User: How does this 79-residue minibinder sit on its target, the lineage-specific thermal regulator protein from unclassified Candidatus Bathyarchaeota?

Target: MAGVESEKLPQNFRKEIVQRVSRNFLDILVLRLIQTEPMWGYKIIKKTEKLFGIKLRHGALYPLLNQLEKKGFVRSRKVAKGGRVRKVYEITPKGIQLVDSYYDFLREQLQRLDIKEV

Starting design: GKEELLKVFRKYFGDDGDLLFDFFVDEAKEILKAKSKEEIKSKVVKFAKFMVDQYSSEDLTLETMINLVYSMMKYVKLQ

Computed backbone of the complex, before any changes:
Amino acid sequence: MAGVESEKLPQNFRKEIVQRVSRNFLDILVLRLIQTEPMWGYKIIKKTEKLFGIKLRHGALYPLLNQLEKKGFVRSRKVAKGGRVRKVYEITPKGIQLVDSYYDFLREQLQRLDIKEV
Amino acid sequence: GKEELLKVFRKYFGDDGDLLFDFFVDEAKEILKAKSKEEIKSKVVKFAKFMVDQYSSEDLTLETMINLVYSMMKYVKLQ
């Protein structure tokens, strides 16, 4: 039935769009996560999967976090608990500014009805 | 068994032991998809290095972490 296929087509496009956006937007998604609270790498991986449907591997996350820290968007520190130490990442003011800038740009684009009027 | 391995995870990771047990199960399943012994070893070492960078305790060396990953792989194979 054509109506049944048409009804499912938007979800197939959504999944594809999510994959494309997530691949190029992952830094912002991770920054938004750690903006809610400081997180160690395991928690970032699990929360990214739970909240965004993205299976984030340590092989992708570790280089991203190092790059974000090198650029000053995140800061890592060792947090001791019960004789155990976890490396925890938190967002910096510069990182918050980056997130806010991306969000403002996206909000502007969503509010425009005619791109040609630039 | 599962309970014996969980006790090891709780020993090394404390309150995080149960969560990390599940995380290691997922990673072990992915590593076991590798098609060669060399690829398996590479993935084990890469994951173990990541975990040691993220989490440390007095007795938790890279060698211990590698052994935990192999122990988890053995457990997953038996399921």

Reply: Binder helix 2 lays Leu19, Leu20 and Phe23 across the target's Trp40, Tyr42 and Ile45. On helix 3, Phe50 meets target His58 and Tyr62, while Gln54 and the following loop hydrogen-bond to a target strand. None of these binders has been made or assayed; structures and outcomes alike are computed.

User: What does F50Q+D53W do?

Reply: Predicted binding is much weaker. In helix 3, both original residues touch target Tyr62, and Asp53 pairs with target Lys87. No reliable pose emerges, but losing an aromatic contact and a salt bridge together is a plausible cause.

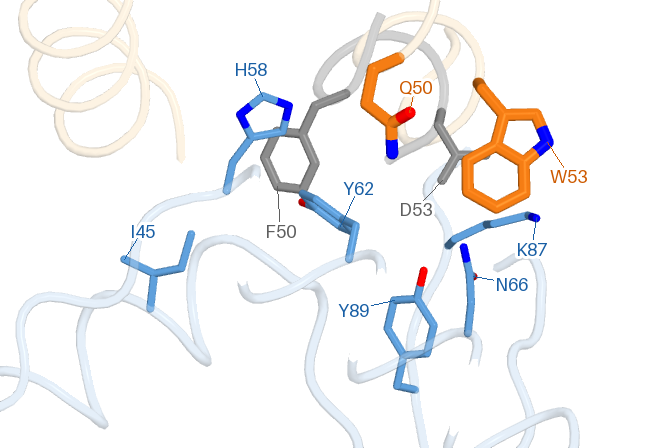
F50Q+D53W near target His58, Tyr62 and Lys87, with old side chains gray, new ones orange and target residues blue. The close-ups each come from a single predicted structure, whose polar contacts are dashed; a bond that most other predictions lack is treated as absent in the text.

User: And L20F+E27S?

Reply: The calculation disfavors it. On helix 2, Phe20 keeps leucine's contact with target Trp40 but loses Tyr42. The short Ser27 gives up glutamate's salt bridge to target Arg57 and hydrogen bond to His58. Binder Asp53 also leaves target Tyr62.

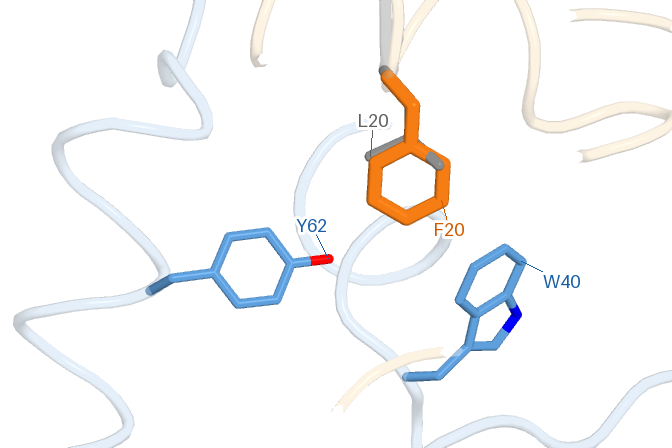
L20F with target Trp40 and Tyr62, the old binder superimposed on the new pose.

User: How about G14N+E58T?

Reply: Predicted binding is reduced. Both loop positions start at the interface's fringe. Asn14 adds packing and a hydrogen bond to target Arg84, while Thr58 loses a faint contact with target Gly83. These contacts do not explain the decline.

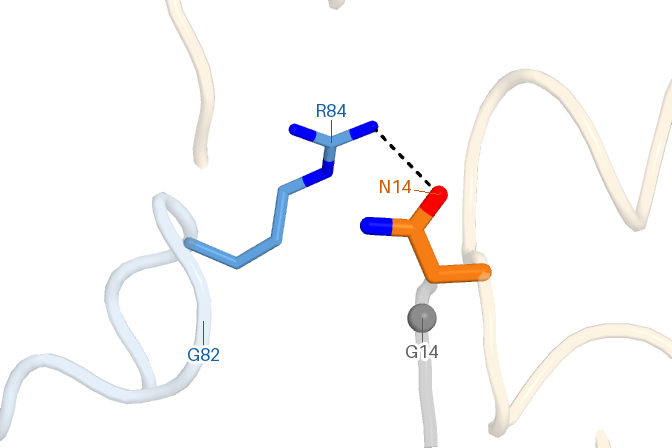
G14N beside target Gly82 and Arg84.

User: What happens with L20F+E27A+F47W?

Reply: Predicted binding is essentially unchanged, so the parent sequence stays. Phe20 again loses target Tyr42, and Ala27 cannot make glutamate's polar contacts. Trp47, on helix 3, lies against target His58 as phenylalanine does. New contacts from binder Asp53 and Gln54 may offset the losses.

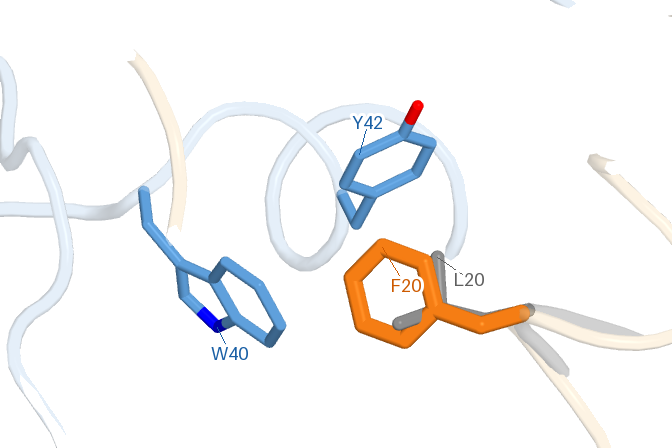
L20F with target Trp40 and Tyr42, the old binder overlaid on the new pose.

User: What about F23Q+E30I+F47Y?

Reply: This design has weaker predicted binding. Gln23 retains target Tyr42 but loses Ile45, Ile30 only grazes target Arg57, and Tyr47 preserves the contact with target His58. A polar amide at position 23 probably covers the hydrophobic patch less well than a ring.

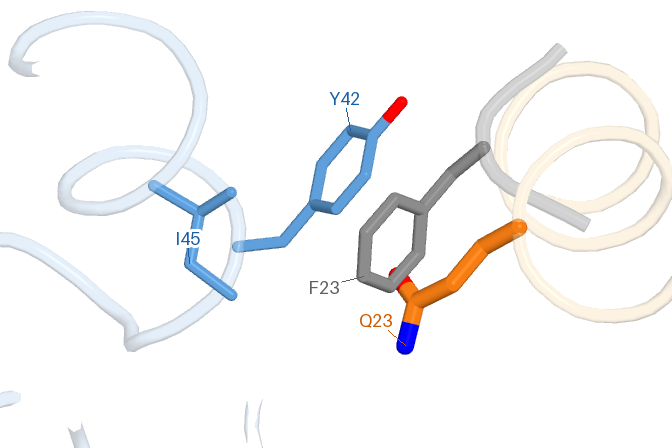
F23Q beside target Tyr42 and Ile45.

User: And L19D+E30S+K46M?

Reply: Predicted binding is improved, and this design becomes the parent sequence. Asp19 still touches target Tyr42 and adds a salt bridge to target Lys46. Ser30 replaces packing against target Arg57 with a hydrogen bond. On helix 3, Met46 settles against target His58, which the binder's lysine only brushes, and binder Asp26 gains a salt bridge to target Lys55. A more negative binder may suit this basic surface, though no edit is isolated.

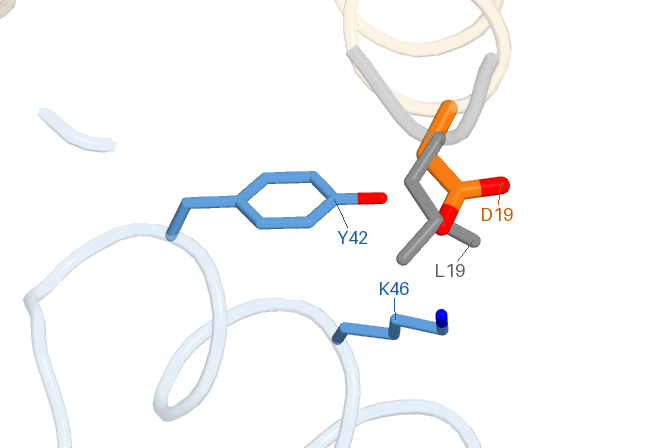
L19D beside target Tyr42 and Lys46.

User: How does F13E+Q54Y fare?

Reply: It is strongly disfavored by the calculation, with no dependable pose. Phe13, on helix 1, hardly reaches target Arg84, whereas Gln54 hydrogen-bonds to target Tyr89 and the backbones of Gly41 and Lys87. Tyrosine may not fit that network, and a charge at position 13 could unsettle the binder's fold.

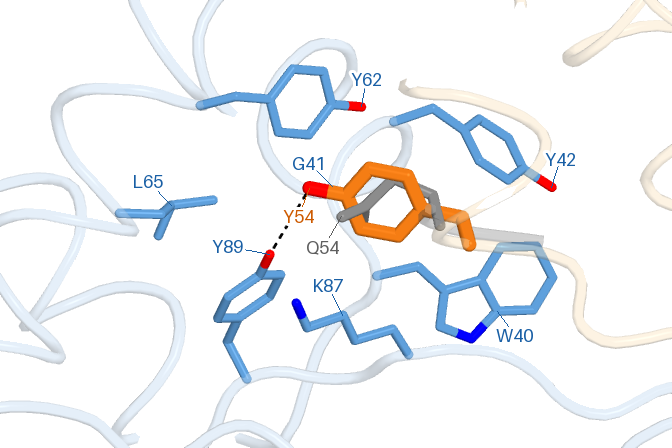
Q54Y among target Gly41, Lys87 and Tyr89.

User: What does D16I+S30E do?

Reply: Predicted binding is stronger, and both edits join the parent sequence. Loop residue 16 trades a salt bridge with target Arg86 for packing against target Trp40. Position 30 returns to glutamate, resting against target Arg57 without serine's hydrogen bond, and binder Tyr55 gains a hydrogen bond to target Arg84. Nonpolar cover for the tryptophan may help, but the two edits' effects cannot be separated.

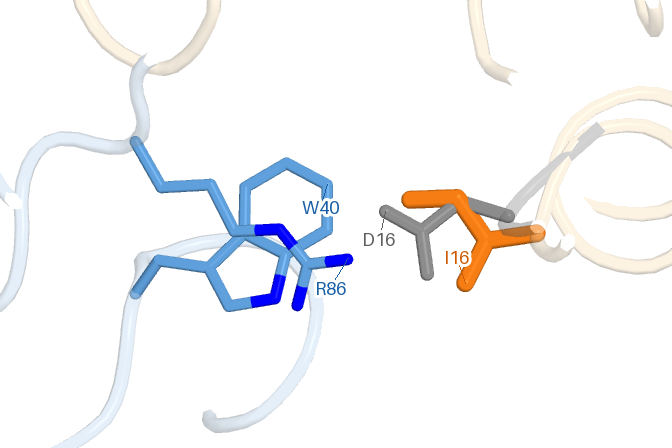
D16I beside target Trp40 and Arg86.

User: And F50D+E58Y?

Reply: Predicted binding is greatly reduced. In the parent sequence, Phe50 spans target Gly41, Ile45, His58 and Tyr62; Asp50 reaches only His58. Binder Met46 and Asp53 also lose contacts, and peripheral Tyr58 makes no lasting one. A small charged group likely fills the ring's space poorly.

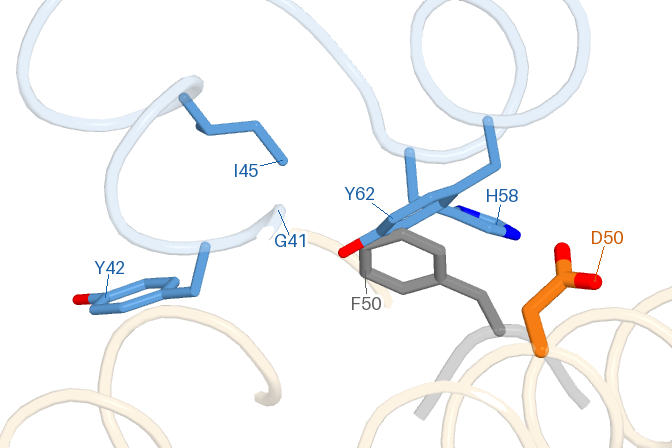
F50D among target Gly41, Ile45, His58 and Tyr62.

User: What about E27M+Q54E+Y55N?

Reply: The calculation heavily disfavors this design and cannot place it reliably. In the parent sequence, Glu27 hydrogen-bonds to target His58, and Tyr55 lies against target Trp40, Arg84 and Arg86. Removing that carboxylate and ring, along with the side-chain hydrogen-bond donor of binder Gln54, could all contribute.

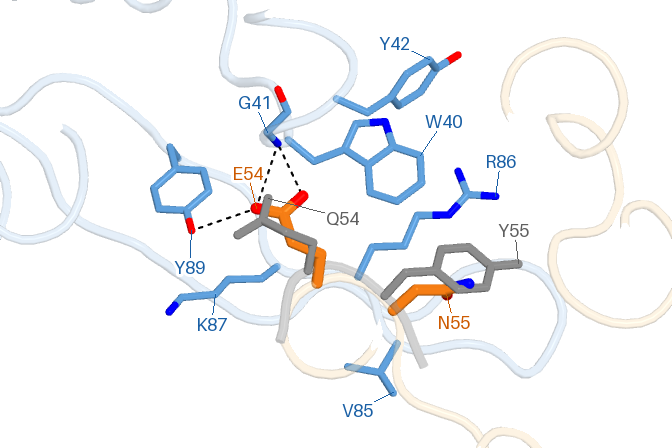
Q54E+Y55N near target Trp40, Gly41, Arg86 and Tyr89.

User: How about R10Q+S57D?

Reply: Predicted binding is weaker. Gln10, on helix 1, loses a marginal contact with target Arg84, while loop residue 57 goes from skimming that arginine to forming a salt bridge with it. The contacts leave this outcome unexplained.

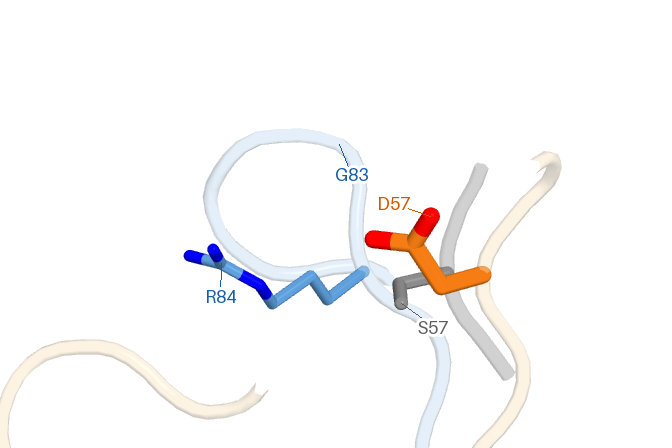
S57D beside target Gly83 and Arg84.

User: What happens with F50V+Y55Q?

Reply: Predicted binding is far weaker. Of phenylalanine's four target partners, Val50 keeps only Tyr62. Gln55 hydrogen-bonds to target Arg86 instead of Arg84 and loses Trp40. Binder Met46 and Asp53 again shed contacts. Both sites seem to need a broad ring, although their shares of the loss are unknown.

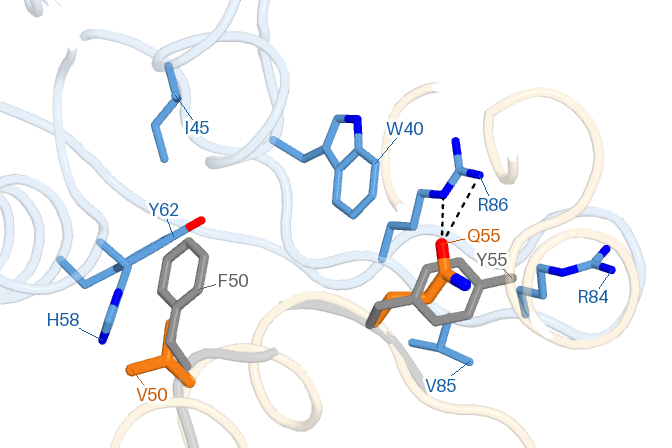
F50V+Y55Q with target Trp40, Tyr62, Arg84 and Arg86.

User: And I16D+Y55V?

Reply: The design is disfavored by the calculation. Asp16 still touches target Trp40 and regains its salt bridge with Arg86. Val55 keeps target Trp40 and Arg84 but loses Arg86 and the hydrogen bond to Arg84. The restored charge pair apparently cannot make up for two smaller side chains.

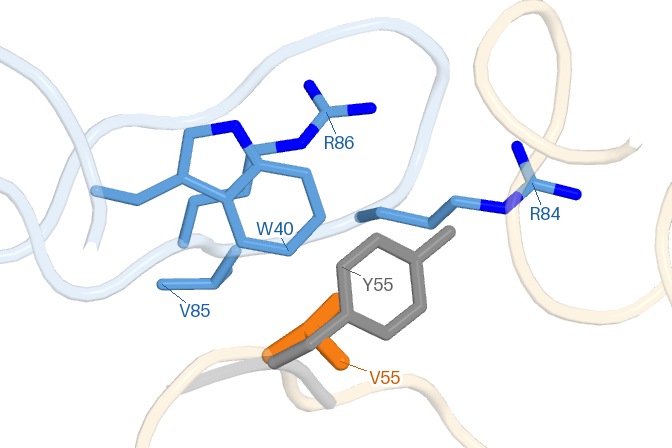
Y55V among target Trp40, Arg84 and Arg86.

User: How does Y12E+F23L+M46S fare?

Reply: Predicted binding is sharply reduced. Glu12, on helix 1, retains the backbone hydrogen bond to target Arg84, and Ser46 swaps packing for a hydrogen bond with target His58. Leu23, like glutamine there, touches target Tyr42 but misses Ile45. Lost nonpolar contact may be responsible, as may an effect of Glu12 on the fold.

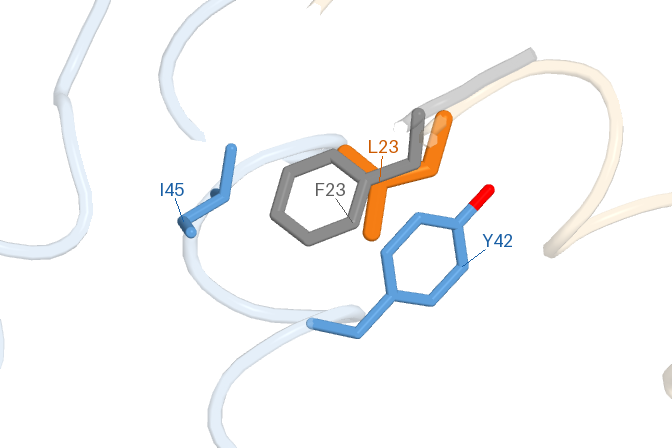
F23L beside target Tyr42 and Ile45.

User: What does D53E+I66V do?

Reply: The calculation strongly disfavors it. Glu53 keeps the salt bridge to target Lys87 and still touches Tyr62, but no longer hydrogen-bonds to that tyrosine. The extra methylene may spoil the geometry. Position 66, on helix 4, has no steady target contact either way, though valine could loosen the binder's own packing.

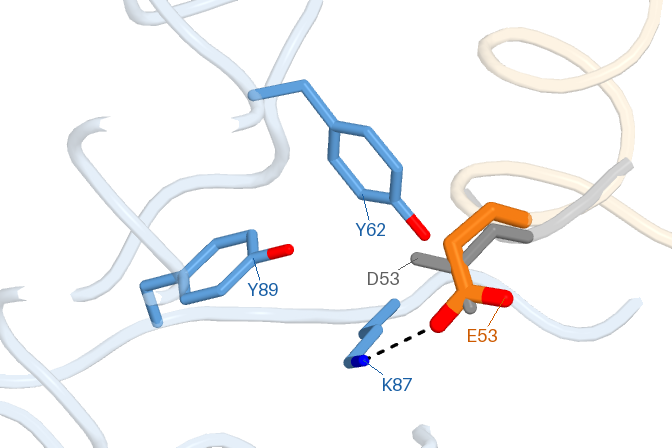
D53E near target Tyr62, Lys87 and Tyr89.

User: And I16D+D19K+M46K?

Reply: Predicted binding is reduced. Asp16 recovers the salt bridge to target Arg86, and binder Lys46 stays against target His58. Lys19 meets target Tyr42 more fully than aspartate does but brings positive charge near Arg86, while binder Tyr55 loses its hydrogen bond to target Arg84. Repulsion is a likely contributor.

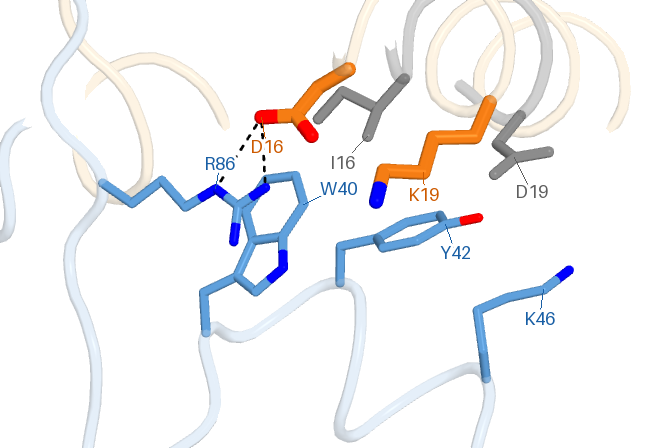
I16D+D19K with target Trp40, Tyr42, Lys46 and Arg86.

User: Which design is best overall?

Reply: The one carrying D16I+L19D+K46M, with position 30 back at glutamate. Its predicted binding is much stronger than the starting design's, and its interface is modelled with confidence.

Final design: GKEELLKVFRKYFGDIGDDLFDFFVDEAKEILKAKSKEEIKSKVVMFAKFMVDQYSSEDLTLETMINLVYSMMKYVKLQ

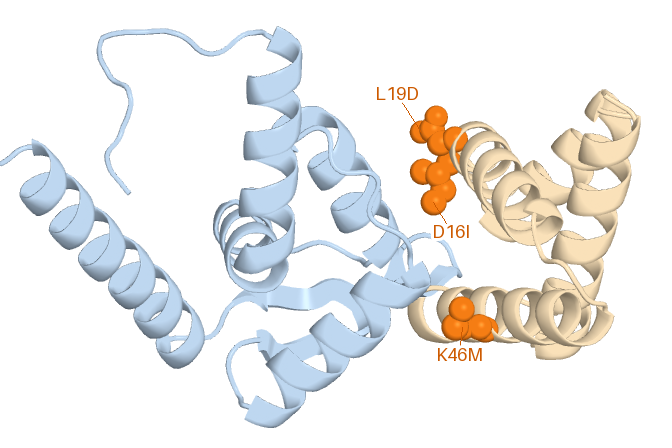
The final complex, with the target pale blue, the binder pale orange and side chains changed from the start as orange spheres.

User: What does this target want from a binder?

Reply: The predictions favor three aromatic anchors: Phe23 on target Tyr42 and Ile45, Phe50 among target Ile45, His58 and Tyr62, and Tyr55 across target Trp40, Arg84 and Arg86. They also favor a short acid at 53, bridging target Tyr62 and Lys87, and glutamine at 54, bonding to target Gly41 and Tyr89. Around these, they prefer nonpolar side chains at binder positions 16 and 46 and an acid at 19, though all of this rests on combined edits.

They argue against shrinking the anchors or making them polar, reshaping binder residues 53 and 54, and adding positive charge opposite this basic surface. Extra polar contacts with target Arg84 do not guarantee stronger predicted binding.